The target is the tRNA-binding domain of the phenylalanine--tRNA ligase beta subunit from Parasynechococcus marenigrum.

Target sequence: SARAKGVVVGFVKDREKHPNADKLSVCQVDIGSEESIQIVCGAKNVRAGLHVPVAMVGAELPAVNLTIKSGELRGVSSNGMICSLSELGLATESDGIAELDALTDELPALGAPVA

Starting minibinder sequence: MIKKIKMEDYPPEDVTIVKSEDAMVDAIIIIKGERYEAIANFANARALLYDEDDNDVKVFLFGPEELAYLEALVNQ

The predicted pose of the binder on its target:
């Protein structure tokens, strides 16, 4: 079946405004590894303290026909993607990134598969 | 609201991409008369679109031709 792969529970440890783009945030995201990963995110609802679905580099998102690559947005590196429910194929429309805290009382461990 | 928008879903006459002179955006994209600010994500073949109220809209630029067109526009 066409399910998302490589998407794990992450925690947004830090969020700062992007130096060169008012609508982007530079986030440090903990996925249970020793080092956080930096992700540039364009969602209005991203903030520190959220548990979010994180598509790691190499993740496959069939709902949007996308394999996640590392890259740069406006000169700042991004090594993953914070996903909305629609990008995961769990909704037809979604409002910003998925806030896992609002969807469940029992969060999986950081780094655990979301889908 | 994040909505999936693909340029292939619109006839070419419904989509206009205009070079931006604003350092905060890479392009202005007009879809059926509606103006969006765009920030390109070339690694993932997408442009992030925002309406006048700063609501984000995601555009999936399908195929290398659409990405090359946008890249040429924003880089001259």
């Amino acid at each position: 079946s066409a399910r998302a792969k490589g998407v794990v529970v992450g925690f947004v440890k830090d969020r700062e405004k992007h130096p060169n783009a008012d609508k982007l945030s530079v986030c440090q995201v903990d996925i249970g590894s020793e080092e956080s990963i930096q992700i540039v995110c364009g969602a209005k609802n991203v903030r520190a303290g959220l548990h979010v679905p994180v598509a790691m580099v190499g993740a496959e998102l069939p709902a949007v026909n996308l394999t996640i690559k590392s890259g740069e947005l406006r000169g700042v590196s991004s090594n993953g993607m914070i996903c909305s429910l629609s990008e995961l194929g769990l909704a037809t429309e979604s409002d910003g990134i998925a806030e896992l805290d609002a969807l469940t009382d029992e969060l999986p461990a950081l780094g655990a598969p979301v889908a | 609201m994040i909505k999936k928008i693909k340029m292939e879903d619109y006839p070419p006459e419904d989509v206009t991409i205009v070079k931006s002179e604003d350092a905060m955006v890479d392009a202005i994209i007009i879809i059926k008369g509606e103006r969006y600010e765009a920030i390109a994500n070339f690694a993932n073949a997408r442009a992030l679109l925002y309406d006048e109220d700063d609501n984000d809209v995601k555009v999936f630029l399908f195929g290398p031709e659409e990405l090359a067109y946008l890249e040429a526009l924003v880089n001259q």

Every structure and binding outcome here is a computed prediction, not a measurement.

## Step 1: N41V

For the N41V variant, the interface with the target is predicted to bind far worse than that of the starting design. Binder N41 sits on strand 4 and rests against target L73, whereas the valine variant cannot be placed reliably. Valine would seem a natural partner for leucine, so this contact does not explain the loss. The starting sequence remains the working design.

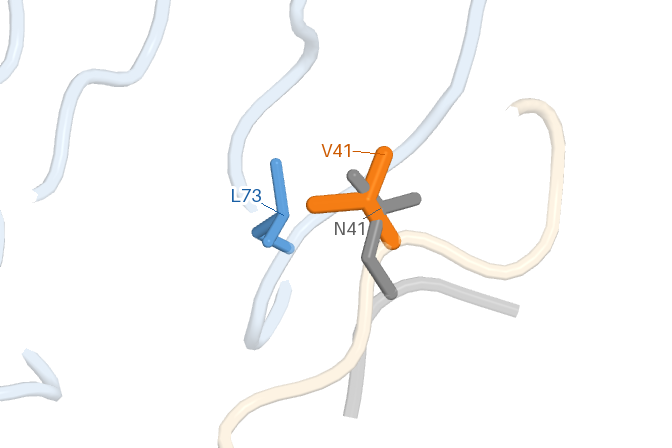
N41V beside target L73, with the old side chain in gray, the new one in orange and the target in blue. These views use one predicted model apiece and draw its polar contacts as dashes; the text goes by what most predictions agree on, which may be fewer bonds.

## Step 2: I2W/Y50D

Carrying I2W/Y50D, the modelled complex appears much less stable than the working design, with no well-defined arrangement. Binder loop residue I2 originally touches target G96 and makes a backbone-to-backbone hydrogen bond with target S94. Binder Y50, on strand 5, lies against target K23 and hydrogen-bonds to the backbone of target G42. Tryptophan may crowd its site and aspartate may be too short, but their effects cannot be separated. Neither is kept.

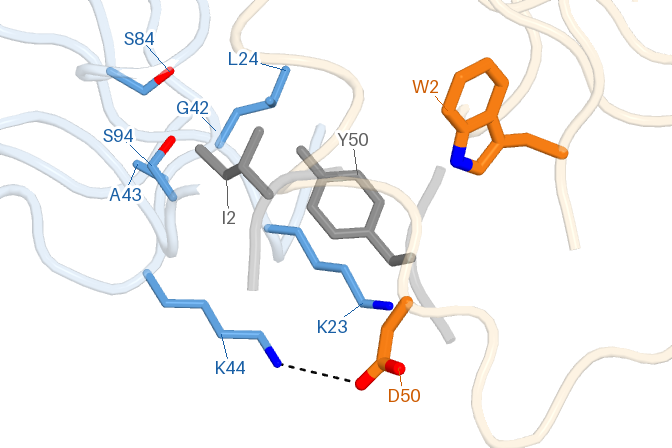
I2W and Y50D, with target residues including K23, G42 and S94.

## Step 3: I2T

Variant I2T gives a large loss in predicted affinity and is dropped. Its position on the target is uncertain, although threonine could in principle keep the backbone bond to target S94. The isoleucine side chain may therefore help seat the binder's N-terminus near target G96.

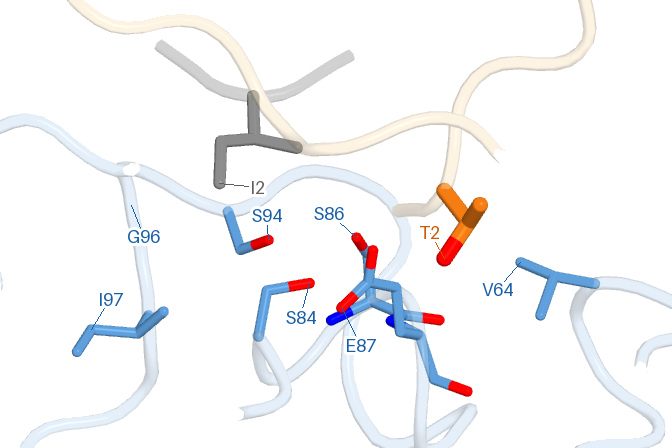
I2T laid onto the working design's pose, near target S94, G96 and I97.

## Step 4: I2K/P11D

With I2K/P11D, the interface is expected to bind far worse, and the pair is discarded. No dependable binding geometry emerges. Binder P11 lies in a loop without lasting target contact, so suspicion falls on the charge introduced beside target S94 and G96. That would fit the other replacements of binder I2, though an effect of losing the proline is not excluded.

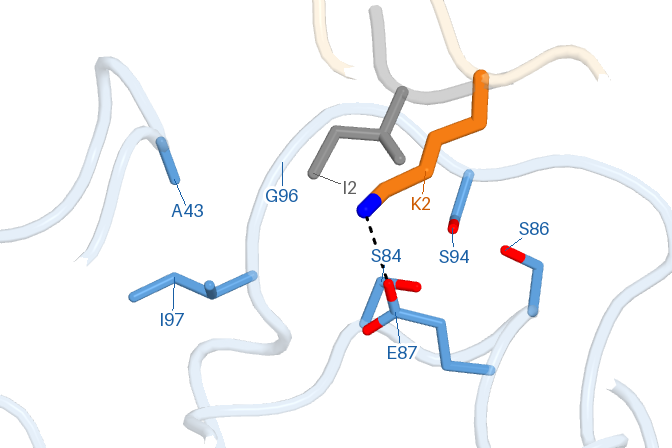
I2K among target S86, E87, S94 and G96.

## Step 5: E37H/R46K

The computed complex carrying E37H/R46K looks much less stable than the working design, which stays unchanged. Binder E37, on strand 4, forms a salt bridge with target K23, and binder R46, on strand 5, leans on target L66. Histidine gives up the negative charge, and lysine lacks arginine's broad, flat tip. Either could matter, and the variant's contacts are too uncertain to read.

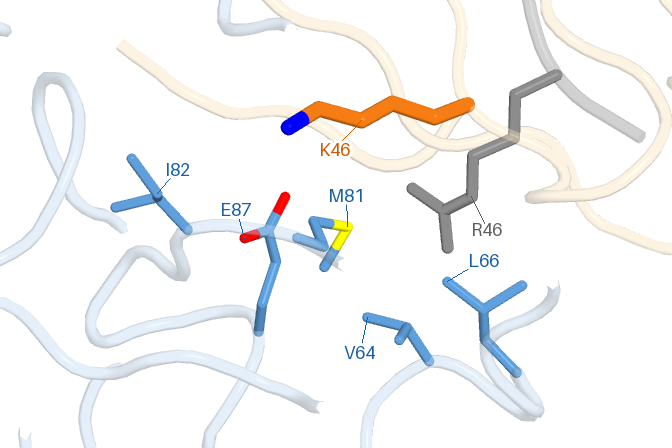
R46K with target V64, L66, M81 and E87.

## Step 6: N41D

Variant N41D shows a loss of predicted affinity and is not adopted at this step. Aspartate is close to asparagine in shape but brings a charge next to the nonpolar target L73. Without a trustworthy placement, it is unclear whether that contact survives. The similar shape may be why the penalty is milder than with valine.

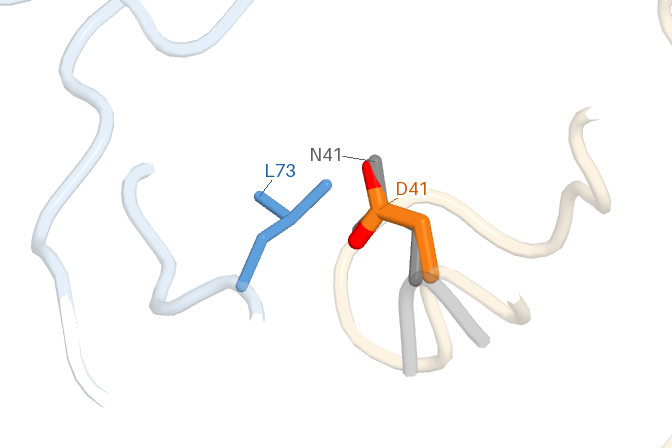
N41D next to target L73.

## Step 7: M1H

For the M1H variant, predicted binding is far worse, so methionine stays. Binder M1 hydrogen-bonds through its backbone to target D95, while the variant settles into no clear orientation. Histidine offers the same backbone, so that bond alone does not explain the result. A flexible, nonpolar side chain may fit this target loop better than a polar ring.

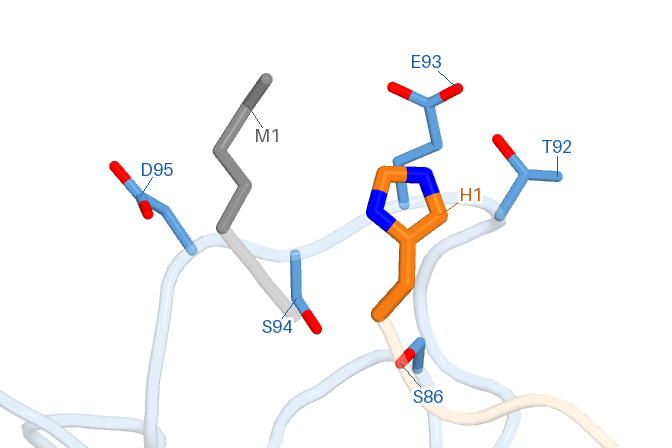
M1H overlaid on the working design's pose, beside target E93, S94 and D95.

## Step 8: L48R

Carrying L48R, the complex is predicted to be much less stable than the working design. Binder L48, on strand 5, only grazes target L24 and L73. Arginine would bring a long, charged side chain toward these leucines, a plausible reason why no convincing bound arrangement is found. Leucine is retained.

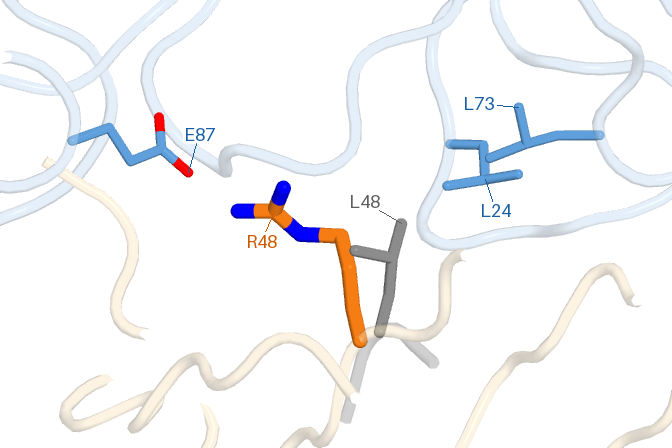
L48R superimposed on the working design's pose, with target L24, L73 and E87.

## Step 9: N55E

Variant N55E brings a steep drop in predicted affinity and is set aside. Binder loop residue N55 hydrogen-bonds to target K44. Glutamate might be expected to pair with that lysine, yet the variant has no reliable binding mode. The original contact does not account for this, and a nearby opposite charge is evidently no guarantee.

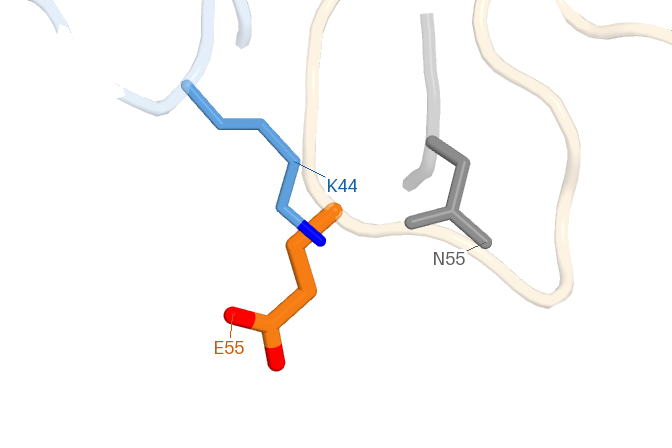
N55E laid onto the working design's pose, next to target K44.

## Step 10: A23Q/K58Q

For A23Q/K58Q, the modelled interface binds far worse and is poorly defined, so neither replacement is kept. Binder loop residue A23 hydrogen-bonds through its backbone to target R74, while binder K58, on strand 6, has no persistent target partner. An altered loop shape or the lost charge could be responsible, but the contacts do not settle it.

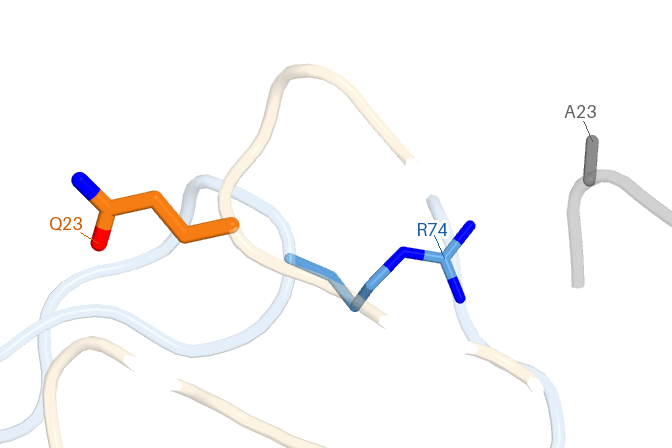
A23Q overlaid on the working design's pose, near target R74.

## Step 11: F60V

With F60V, the computed complex appears much less stable than the working design, and phenylalanine stays. Binder F60, on strand 6, does not consistently touch the target, and the variant cannot be positioned with confidence, so contacts offer no explanation. The ring may support the binder's own fold.

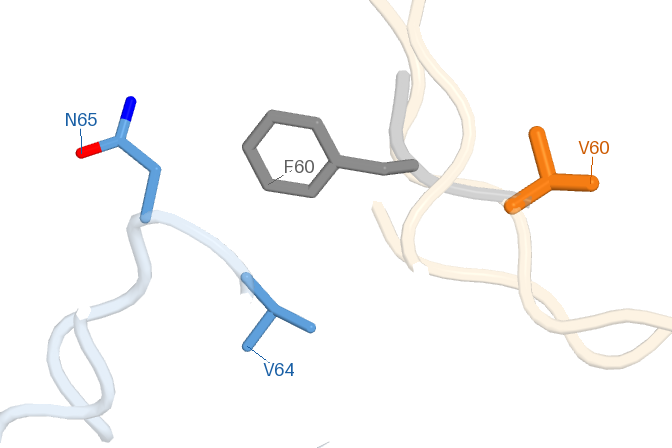
F60V superimposed on the working design's pose, with target V64 and N65.

## Step 12: D54T

Variant D54T suffers a large loss of predicted affinity and is dropped. Binder loop residue D54 forms a salt bridge with target K23, which neutral threonine cannot do. The variant's geometry is unresolved, but the result suggests that negative charge matters here.

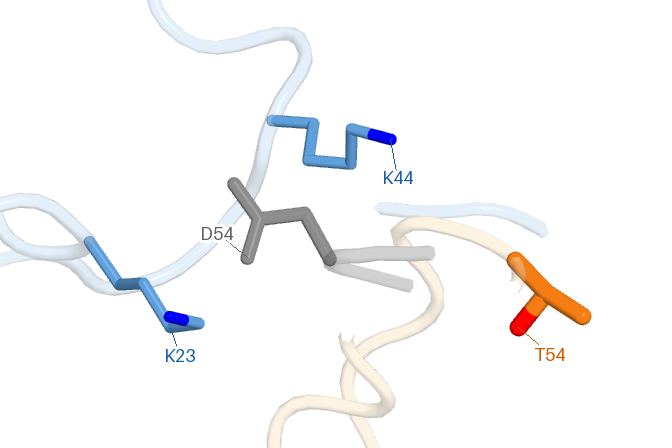
D54T near target K23 and K44.

## Step 13: A23P

For the A23P variant, the interface is predicted to bind better. Proline keeps the backbone hydrogen bond to target R74, and the backbone of binder V25 gains one to the same arginine. Proline restricts backbone motion and may hold this loop in a shape that suits target R74. A23P enters the working design.

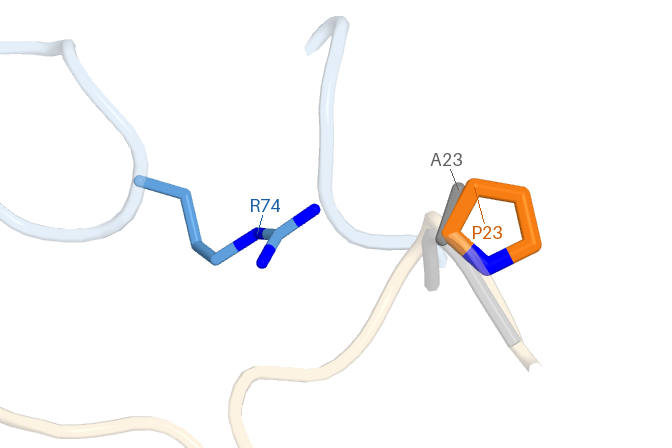
A23P beside target R74.

## Step 14: N44D/N55Y

Carrying N44D/N55Y, the modelled complex appears much less stable than the new working design. At binder loop position 44, aspartate keeps the hydrogen bond to the backbone of target K69 but loses asparagine's packing against target L66 and K69. Binder N55 only brushes target K44 in this background, and tyrosine merely skims target K44 and D95.

Farther away, binder M1 and I2 lose their backbone bonds to target D95 and S94. This loosening may contribute, though it cannot be assigned to either replacement. Both are discarded.

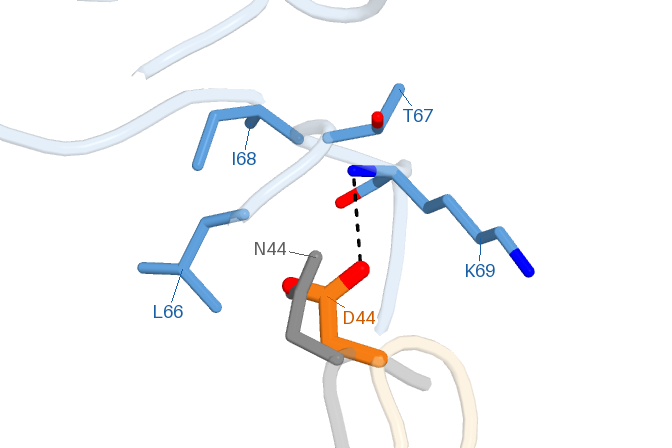
N44D along target L66, T67, I68 and K69.

## Step 15: L48V

Variant L48V loses predicted affinity and is not kept. Binder L48 lightly touches target L24, G42 and L73, whereas the shorter valine reaches none of them steadily. New packing between binder D26 and target R74 does not compensate. Together with L48R, this suggests that the position needs both leucine's reach and its nonpolar character.

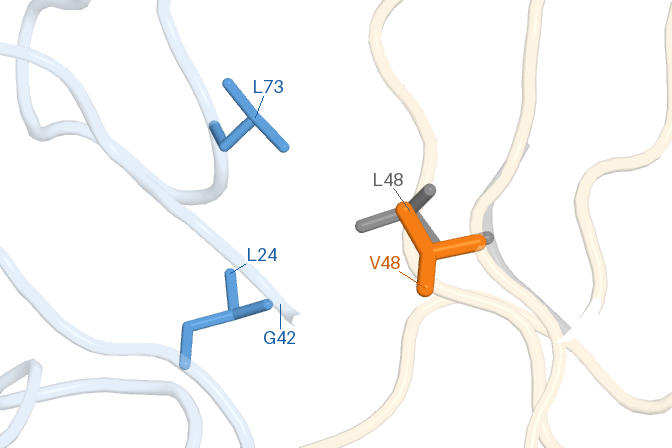
L48V facing target L24, G42 and L73.

## Step 16: K4Y

For the K4Y variant, the interface is predicted to bind far better. Binder K4, on strand 1, rests against target V64. Tyrosine preserves that contact and also lies against target E87 and hydrogen-bonds to it. A ring tipped with a hydroxyl probably suits this patch, where a nonpolar residue adjoins an acid.

Elsewhere, binder D26, L48 and Y50 gain packing with target R74, L73 and L24, respectively. Binder E37 loses its salt bridge to target K23, and binder N44 its packing with target L66. K4Y joins A23P in the working design.

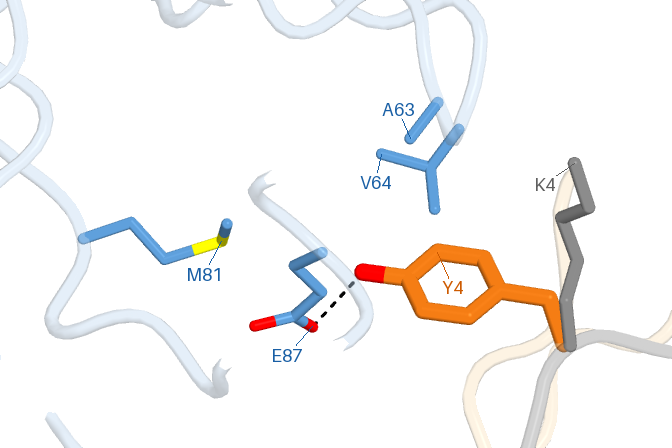
K4Y among target A63, V64, M81 and E87.

## Step 17: N41D/D56L

Carrying N41D/D56L, the computed complex appears more stable than the working design, and both replacements are kept. Binder D41 contacts target L73 as asparagine does. Binder loop residue D56 has a salt bridge to target K44 but also sits near the like charge of target D95. Leucine removes both interactions and just brushes target G42 and A43.

Binder E37 regains its salt bridge to target K23, and binder E37 and I39 now press against that lysine. Binder D26, I39 and N44 lose packing with target R74, L73 and K69, respectively. Since N41D alone is unfavorable in step 6, relief of repulsion by D56L is a tempting explanation. However, the background has changed and D56L is never tested alone, so the credit belongs to the pair.

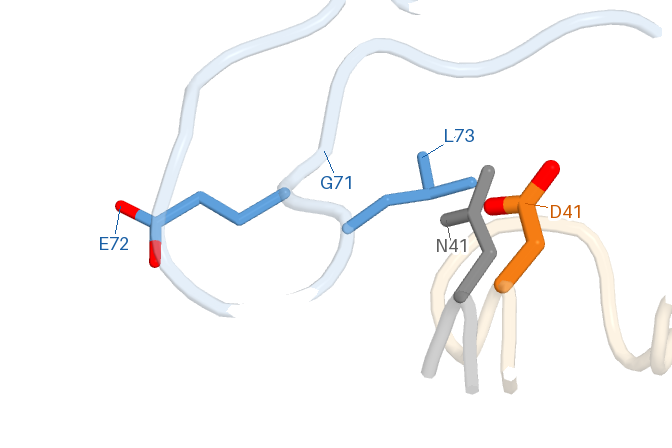
N41D with target G71, E72 and L73.

## The resulting design

The best design overall carries K4Y/A23P/N41D/D56L. It is predicted to bind far better than the start, with a confidently modelled interface.

Final sequence: MIKYIKMEDYPPEDVTIVKSEDPMVDAIIIIKGERYEAIADFANARALLYDEDDNLVKVFLFGPEELAYLEALVNQ

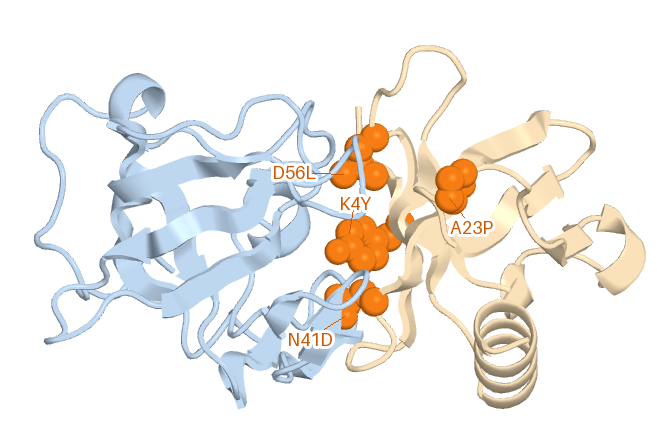
The whole final complex, with the target in pale blue, the binder in pale orange and the side chains that differ from the start as orange spheres.

## What this target wants from a binder

The predictions favor a binder that surrounds target K23 and R74 with acids and nonpolar packing. Binder E37 and D54 pair with the lysine, while binder V25, I39 and Y50 lie against it. The arginine meets binder D26 and the backbone of binder P23 and V25, with proline preferred over alanine at position 23. Between those loop residues, binder M24 covers target N20, A21 and D22.

They also favor tyrosine at binder position 4, spanning target V64, L66 and E87. Methionine and isoleucine are preferred at binder positions 1 and 2, whose backbones bond to target D95 and S94. Leucine suits binder position 48, and phenylalanine is worth keeping at 60 despite its lack of steady contact. Binder N44 and Y50 supply hydrogen bonds to the target backbone, and binder N55 bonds to target K44. Aspartate at binder position 41 is favored only alongside leucine at 56, in the design already carrying K4Y/A23P.

On the binder, the predictions argue against bulky or polar replacements at the first two positions, valine at 41, a charged or shortened side chain at 48, loss of the acid at 54, and glutamate at 55.